Scientist: The target is a DJ-1/PfpI domain-containing protein from core chlorophytes.

Target sequence: MASAGVAPLEKTVLVPIGNGTEEMEAVIIIDVLRRAGAKVTVASVEDSPQVVCSRSVRLVADTLIGDCASNTYDLIALPGGMPGAERLRDCGELEALVRAQRDSGRLYAAICATPYVFLQAKGLLDGKVATAHPAFSDGLKDQSRAMDRVVVDGNLTTSRGPGTAFEFALSLVKQMYGEDKAKMVGGPMVMFQYFV

Starting minibinder: GVEEQARRVEEIIKKVDPKANPTHLEALQHMKRKLERFAEAIRAGDTTQPLTPEQMVVESRQVLSFAENALEHLERERRAQ

Folding the sequences together gives this model.
Amino acid sequence: MASAGVAPLEKTVLVPIGNGTEEMEAVIIIDVLRRAGAKVTVASVEDSPQVVCSRSVRLVADTLIGDCASNTYDLIALPGGMPGAERLRDCGELEALVRAQRDSGRLYAAICATPYVFLQAKGLLDGKVATAHPAFSDGLKDQSRAMDRVVVDGNLTTSRGPGTAFEFALSLVKQMYGEDKAKMVGGPMVMFQYFV
Amino acid sequence: GVEEQARRVEEIIKKVDPKANPTHLEALQHMKRKLERFAEAIRAGDTTQPLTPEQMVVESRQVLSFAENALEHLERERRAQ
């Protein structure tokens, strides 16, 4: 018998997407977290589940953000892209979810433009050290770790762009499931350890 | 170098309709100011910067690529309407 809204060992993740989302970041986050065994919900902030990403990849979300408004997630992971980050920022339902996530101590995370364009702009970085895409990293209030590829500060994880997306996602796997799980997920993927 | 990258961001800015995308324009202007600061630091030989000149050049390319993609997306959206 399954209890609605209770999955004691199953971690839940929300990955919101919108028009202009960075497709590599979104797909890498979704894929890596699913490899880890997380229940990942992909939610569109648009009025349709189909979004056109920053380089014209069409993605179809599982649902719309409005269907997620009363849910609780172990992680909310925010991809970047422009205007993708702005589309996320301007969604009031998503802003409310992220604020509740931050305030509760549950994990929230953002990559690329989104740490600056959404989190800082909405006061969701206050008191935390972050990184962001080079286009925005000098706009961060605290730049002491702005050059780091992945920054973890309490329940916030940030990263720089599509080239750091695997490291970002694997850091989240480590935080949710531990170091051994992160190694079990990362090893078979081969990509990061292979010199290109 | 960085001065050329800043000029290319300025050309991108000129293509954005300020009435249609004021927030997008502000982001692009932020990027341009960053590249102008890098160019001045390199020209002045400023060794107090957190980035080396080589790192500033790499970052300027990353910034320009980001700005170019943002413009291309706006243009694709406009053509689809």
């Amino acid at each position: 018998m399954a209890s609605a809204g209770v999955a004691p060992l199953e971690k839940t993740v929300l990955v919101p997407i919108g028009n202009g989302t960075e497709e590599m970041e979104a797909v890498i986050i979704i894929d890596v977290l699913r490899r880890a065994g997380a229940k990942v919900t992909v939610a569109s902030v648009e009025d349709s589940p189909q979004v056109v990403c920053s380089r014209s990849v069409r993605l179809v979300a599982d649902t719309l953000i409005g269907d997620c408004a009363s849910n609780t997630y172990d992680l909310i992971a925010l991809p970047g892209g422009m205007p993708g980050a702005e589309r996320l920022r301007d969604c009031g339902e998503l802003e409310a979810l992220v604020r509740a996530q931050r305030d509760s101590g549950r994990l929230y995370a953002a990559i690329c433009a989104t740490p600056y364009v959404f989190l800082q702009a909405k006061g969701l970085l206050d008191g935390k050290v972050a990184t962001a895409h080079p286009a925005f990293s000098d706009g961060l209030k605290d730049q002491s770790r702005a050059m780091d590829r992945v920054v973890v500060d309490g329940n916030l994880t940030t990263s720089r762009g599509p080239g750091t997306a695997f490291e970002f996602a694997l850091s989240l796997v480590k935080q949710m499931y531990g170091e051994d799980k992160a190694k079990m997920v990362g090893g078979p993927m081969v990509m990061f350890q292979y010199f290109v | 170098g960085v001065e050329e990258q800043a000029r290319r961001v300025e050309e991108i800015i000129k293509k954005v309709d300020p009435k249609a995308n004021p927030t997008h324009l502000e982001a692009l202007q932020h990027m341009k100011r960053k590249l102008e600061r890098f160019a001045e630091a390199i020209r002045a030989g400023d060794t107090t910067q957190p980035l080396t000149p080589e790192q500033m050049v790499v970052e300027s390319r990353q910034v320009l690529s980001f700005a170019e993609n943002a413009l291309e997306h706006l243009e694709r959206e406009r053509r689809a309407q």

All structures and binding effects here, however believable, are computed rather than measured.

What do His24Arg and Phe66Leu do to the binder?

Colleague: The predicted effect is negative. Arg24 turns a hydrogen bond with target Glu86 into a salt bridge but loses Met82. Leu66 keeps target Met82, His133 and Phe136 while giving up Cys112 and Ala135. Reduced packing may be the cost, though neither substitution can be blamed alone. The starting design remains the parent.

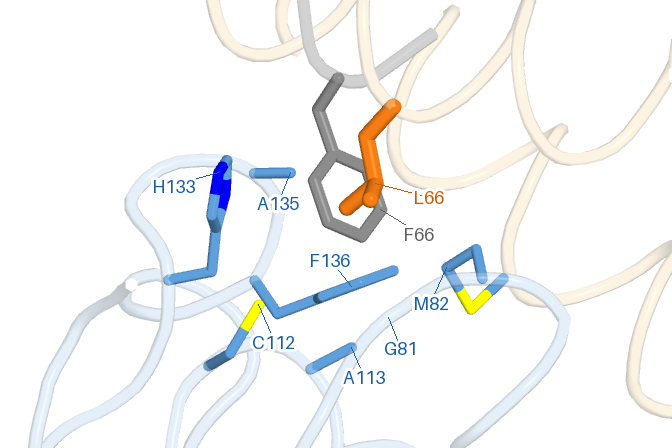
Phe66Leu near target Met82, Cys112 and Phe136, with the old side chain gray, the new one orange and target residues blue. These views use one predicted model apiece and draw its polar contacts as dashes; the text goes by what most predictions agree on, which may be fewer bonds.

Scientist: What about Arg37Glu with Arg76Ala?

Colleague: Predicted affinity is lower, so the parent stays. In helix 2, Arg37 forms a salt bridge with target Asp138, whereas glutamate puts like charges together. In helix 3, Ala76 loses arginine's hydrogen bonds to target Ser56 and the Ser54 backbone. Either change could account for the decline.

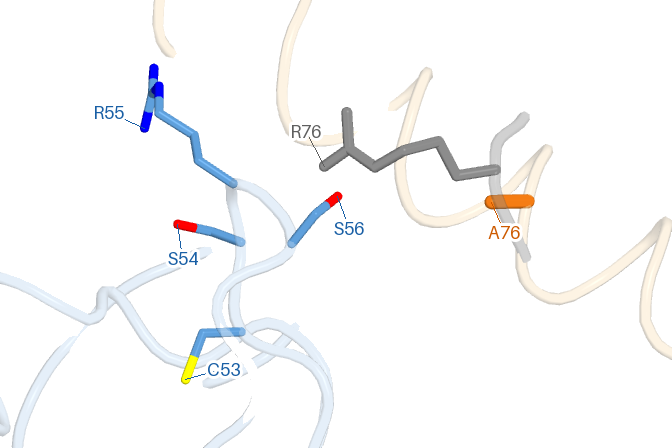
Arg76Ala beside target Ser54, Arg55 and Ser56.

Scientist: How does Lys34Leu fare in helix 2?

Colleague: It is predicted to be very damaging and is dropped. Lys34 hydrogen-bonds to the backbone of target Pro134 and rests against Asp138. Leucine's side chain cannot make that bond, but this variant has no reliably modelled complex, so its contacts are unknown.

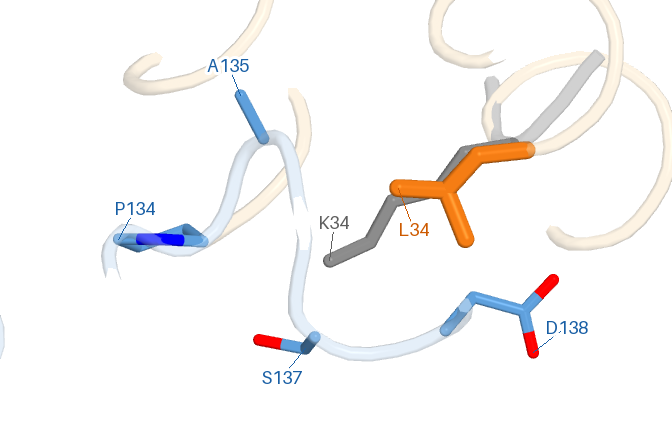
Lys34Leu near target Pro134, Ser137 and Asp138.

Scientist: And Met31Arg, in the same helix?

Colleague: The predicted effect is strongly negative, leaving the parent unchanged. Met31 lies against target Ala135 and Phe136. With arginine, the binder cannot be placed with confidence, perhaps because a charge suits that nonpolar patch poorly.

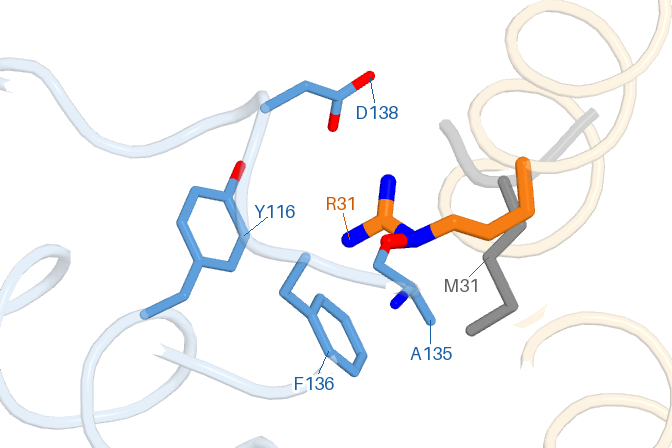
Met31Arg near target Ala135 and Phe136.

Scientist: What happens with His73Trp in helix 3?

Colleague: The modelled interface improves, and this becomes the parent. Tryptophan gives up histidine's hydrogen bond to the target Gly20 backbone, but still touches Gly20, Ser54 and Pro83 and also reaches Asn19 and Val52. The larger ring's coverage seems to outweigh the lost bond.

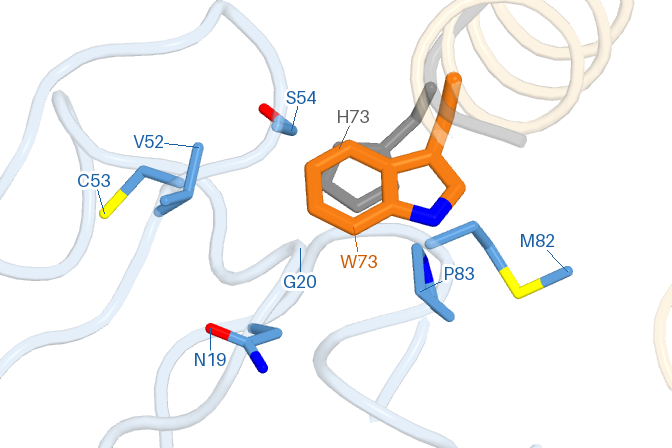
His73Trp among target Asn19, Gly20, Val52, Ser54 and Pro83.

Scientist: The next step is His30Arg, in helix 2.

Colleague: It is predicted to be tolerated, with no real gain, and is not kept. His30 touches target Phe136 and hydrogen-bonds to Asp138. Arginine instead bonds to target Tyr116 and touches Gly139, while binder Glu59 loses its salt bridge to target Arg160. The exchanges appear to balance.

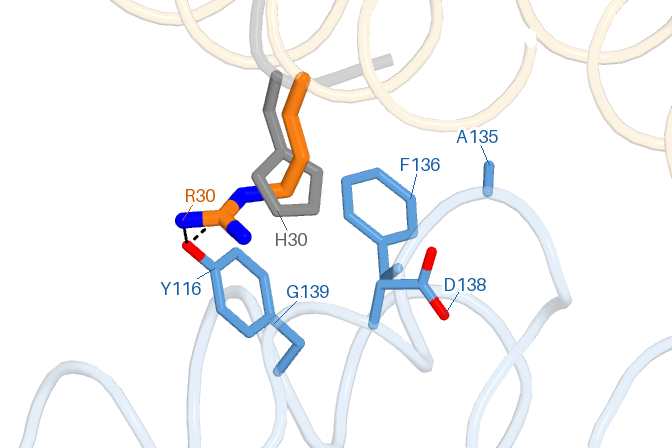
His30Arg near target Tyr116, Asp138 and Gly139.

Scientist: How about His24Phe together with Ala27Ile?

Colleague: Predicted affinity is about the same, so the parent stands. Phe24 only grazes target Glu86, losing histidine's hydrogen bond there and its packing against Met82 and Pro83. Ile27 adds target Met82 and Glu86 to alanine's contact with Phe136. A gain at one helix 2 position may offset a loss at the other.

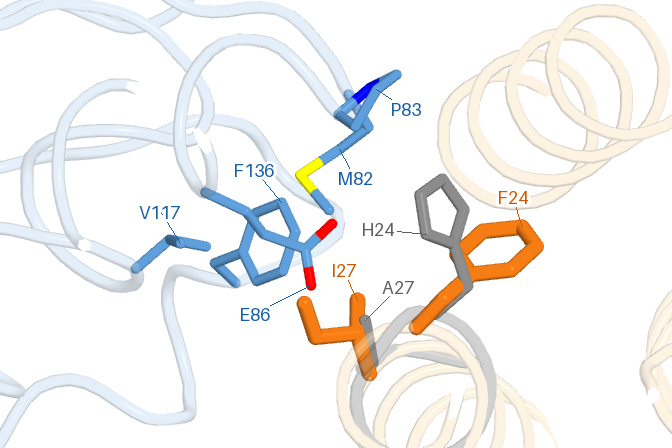
His24Phe and Ala27Ile near target Met82, Pro83, Glu86 and Phe136.

Scientist: And Val9Ile with Glu59Tyr?

Colleague: The pair is predicted to be very harmful and is discarded. Val9, in helix 1, has no consistent contact with the target, while Glu59, in helix 3, touches target Pro134 and pairs with Arg160. Losing that salt bridge is a plausible cause, but the variant's placement is uncertain and the substitutions are not separated.

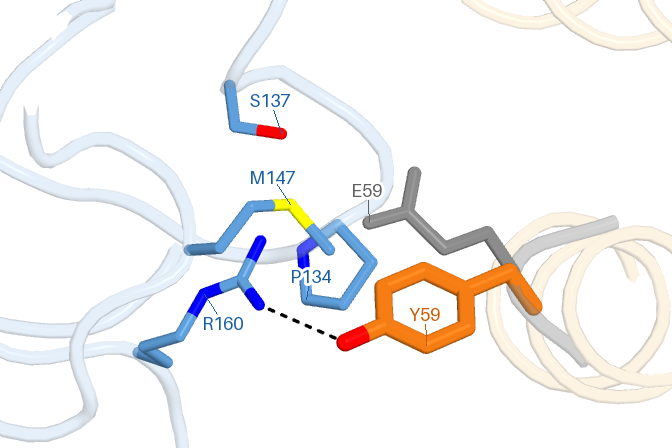
Glu59Tyr near target Pro134, Met147 and Arg160.

Scientist: What comes of Ala27Leu with Phe66Tyr?

Colleague: Predicted affinity is higher, and both enter the parent. Where alanine meets only target Phe136, Leu27 also reaches Met82, Glu86 and Val117. Tyr66 keeps phenylalanine's contacts and adds target Cys112. Binder Met31 and Ala70 also settle against target Met82. This largely hydrophobic patch seems better filled, though this step cannot apportion the credit.

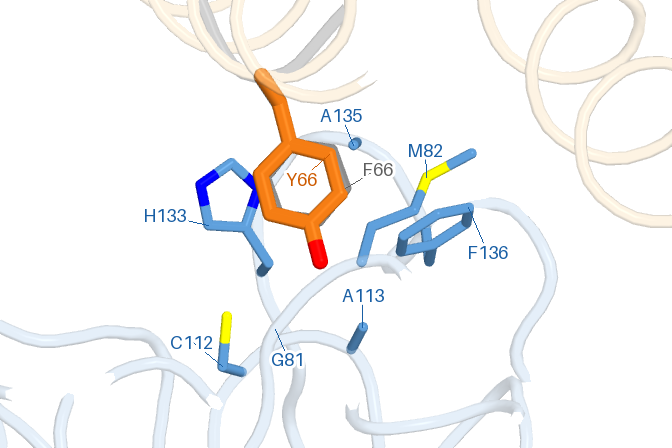
Phe66Tyr near target Met82, Cys112, His133 and Phe136.

Scientist: Suppose His30Arg is combined with Ala70His?

Colleague: The modelled interface deteriorates sharply, and neither is kept. Arg30 again trades target Phe136 and Asp138 for Tyr116 and Gly139. His70, in helix 3, touches target Met82 as alanine does. Meanwhile binder Thr23 loses target Glu86, and binder His24 loses target Met82 and Pro83, suggesting that the start of helix 2 is disturbed.

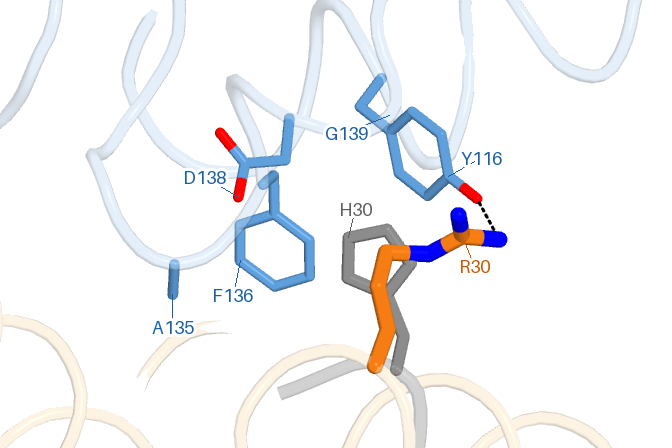
His30Arg beside target Tyr116, Phe136, Asp138 and Gly139.

Scientist: What does Ala70His do alone?

Colleague: Its predicted effect is negative, though less so than the pair's, and the parent holds. His70 still meets target Met82, but binder His24 loses that residue and binder Thr23 loses target Glu86. The extra bulk may crowd the region. Arg30 apparently adds to the harm in this setting, despite being tolerated earlier.

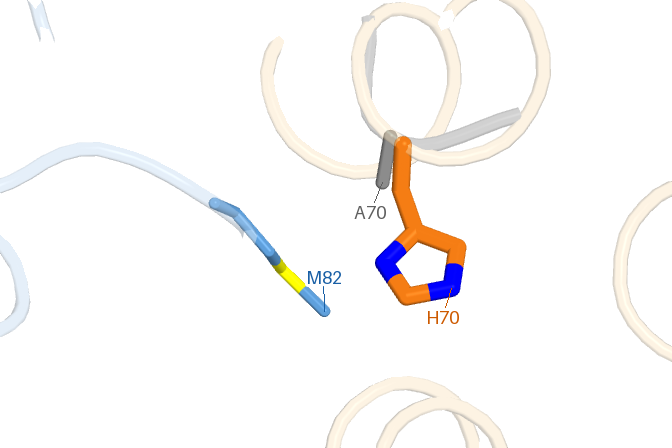
Ala70His next to target Met82.

Scientist: And Lys34Leu on the current parent?

Colleague: Predicted affinity is much lower, so lysine stays. Leucine lies against target Ala135 and Asp138 but lacks lysine's hydrogen bonds to Ser137 and the Pro134 backbone. Together with the earlier step, this suggests that nonpolar contact cannot replace a charged hydrogen-bond donor here.

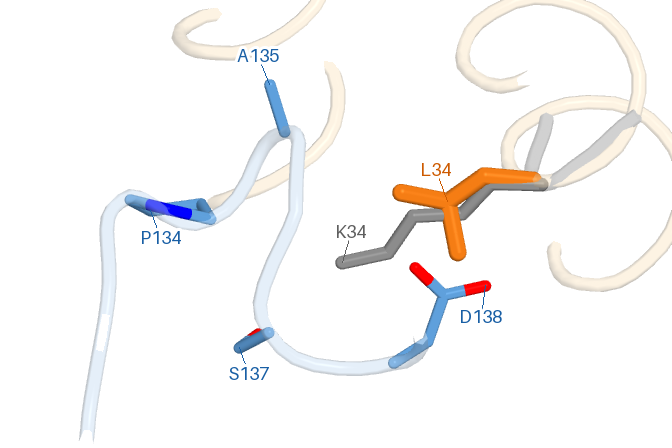
Lys34Leu beside target Pro134, Ala135, Ser137 and Asp138.

Scientist: What is the effect of Tyr66Met?

Colleague: It is predicted to be advantageous and is carried forward. Methionine retains target Met82, His133 and Ala135 but loses Cys112 and Phe136, so the contacts do not explain the gain. A flexible side chain may simply fit more comfortably than a ring.

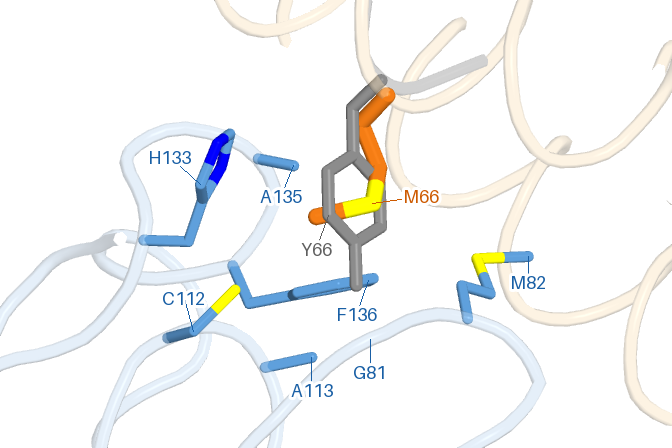
Tyr66Met near target Met82, His133 and Ala135.

Scientist: How does Leu27Ala compare with that parent?

Colleague: The modelled interface deteriorates greatly, so leucine remains. Alanine keeps target Phe136 but loses Met82, Glu86 and Val117. Binder His24, Met31 and Ala70 also lose target Met82. This isolates Leu27 as important, apparently supporting its neighbours' packing as well as its own.

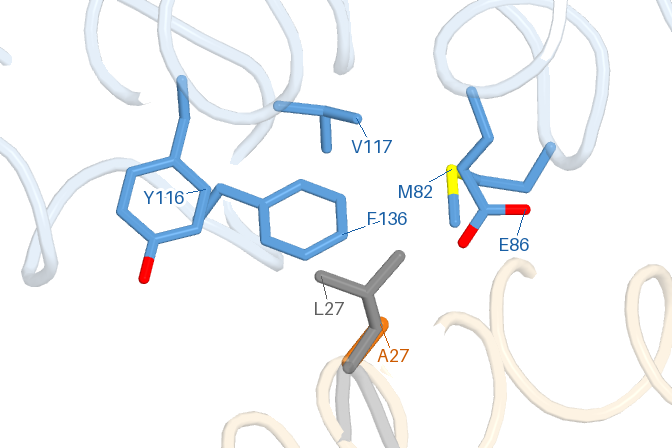
Leu27Ala near target Met82, Glu86, Val117 and Phe136.

Scientist: And Leu27Val?

Colleague: That is predicted to be highly damaging and is not adopted. Valine touches target Met82 and Phe136 but misses Glu86 and Val117. Binder His24 and Met31 again part from target Met82. Hydrophobicity seems insufficient without leucine's reach.

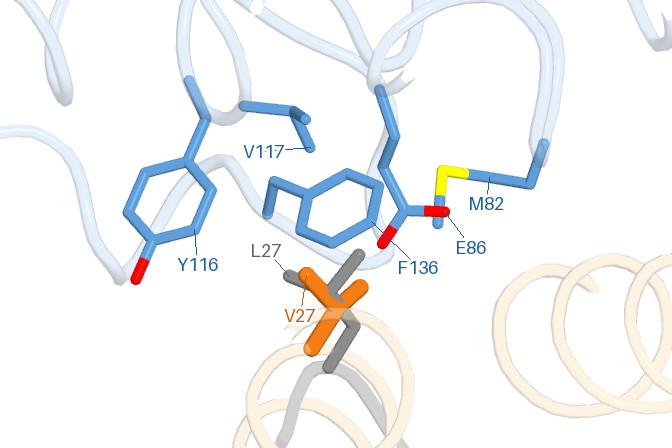
Leu27Val near target Met82, Glu86, Val117 and Phe136.

Scientist: Which design comes out best overall?

Colleague: The one carrying Ala27Leu, Phe66Met and His73Trp. It is predicted to be far better than the start, with a confidently modelled interface.

Final sequence: GVEEQARRVEEIIKKVDPKANPTHLELLQHMKRKLERFAEAIRAGDTTQPLTPEQMVVESRQVLSMAENALEWLERERRAQ

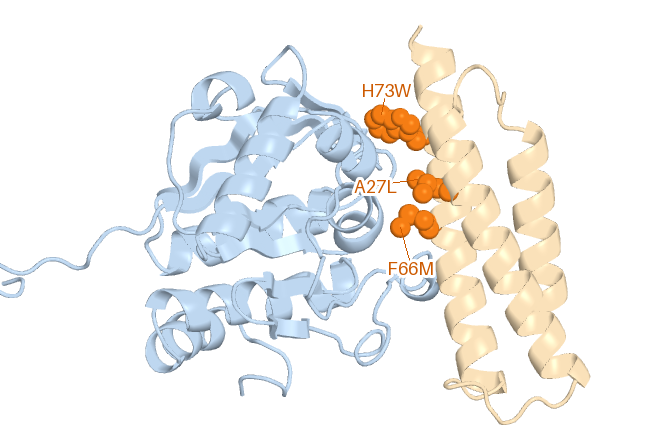
The final complex, with the target pale blue, the binder pale orange and side chains that differ from the start as orange spheres.

Scientist: So what does this target want from a binder?

Colleague: The predictions favor a hydrophobic centre over target Met82, Val117, Ala135 and Phe136, supplied by binder Leu27, Met31 and Met66. Position 27 needs more reach than alanine or valine offers, and position 66 does better with methionine than tyrosine. Binder Trp73 adds a broad ring across the target's Gly20 and Ser54 loops.

Around that centre they favor polar partners, most clearly binder Lys34 for the target Pro134 backbone. Binder Arg37 with target Asp138, binder Arg76 with target Ser54 and Ser56, and binder His24 and Glu59 also look worth retaining, though the evidence comes only from paired substitutions. On the binder, the predictions argue against arginine at 31, leucine at 34 and histidine in place of the small Ala70, especially alongside Arg30.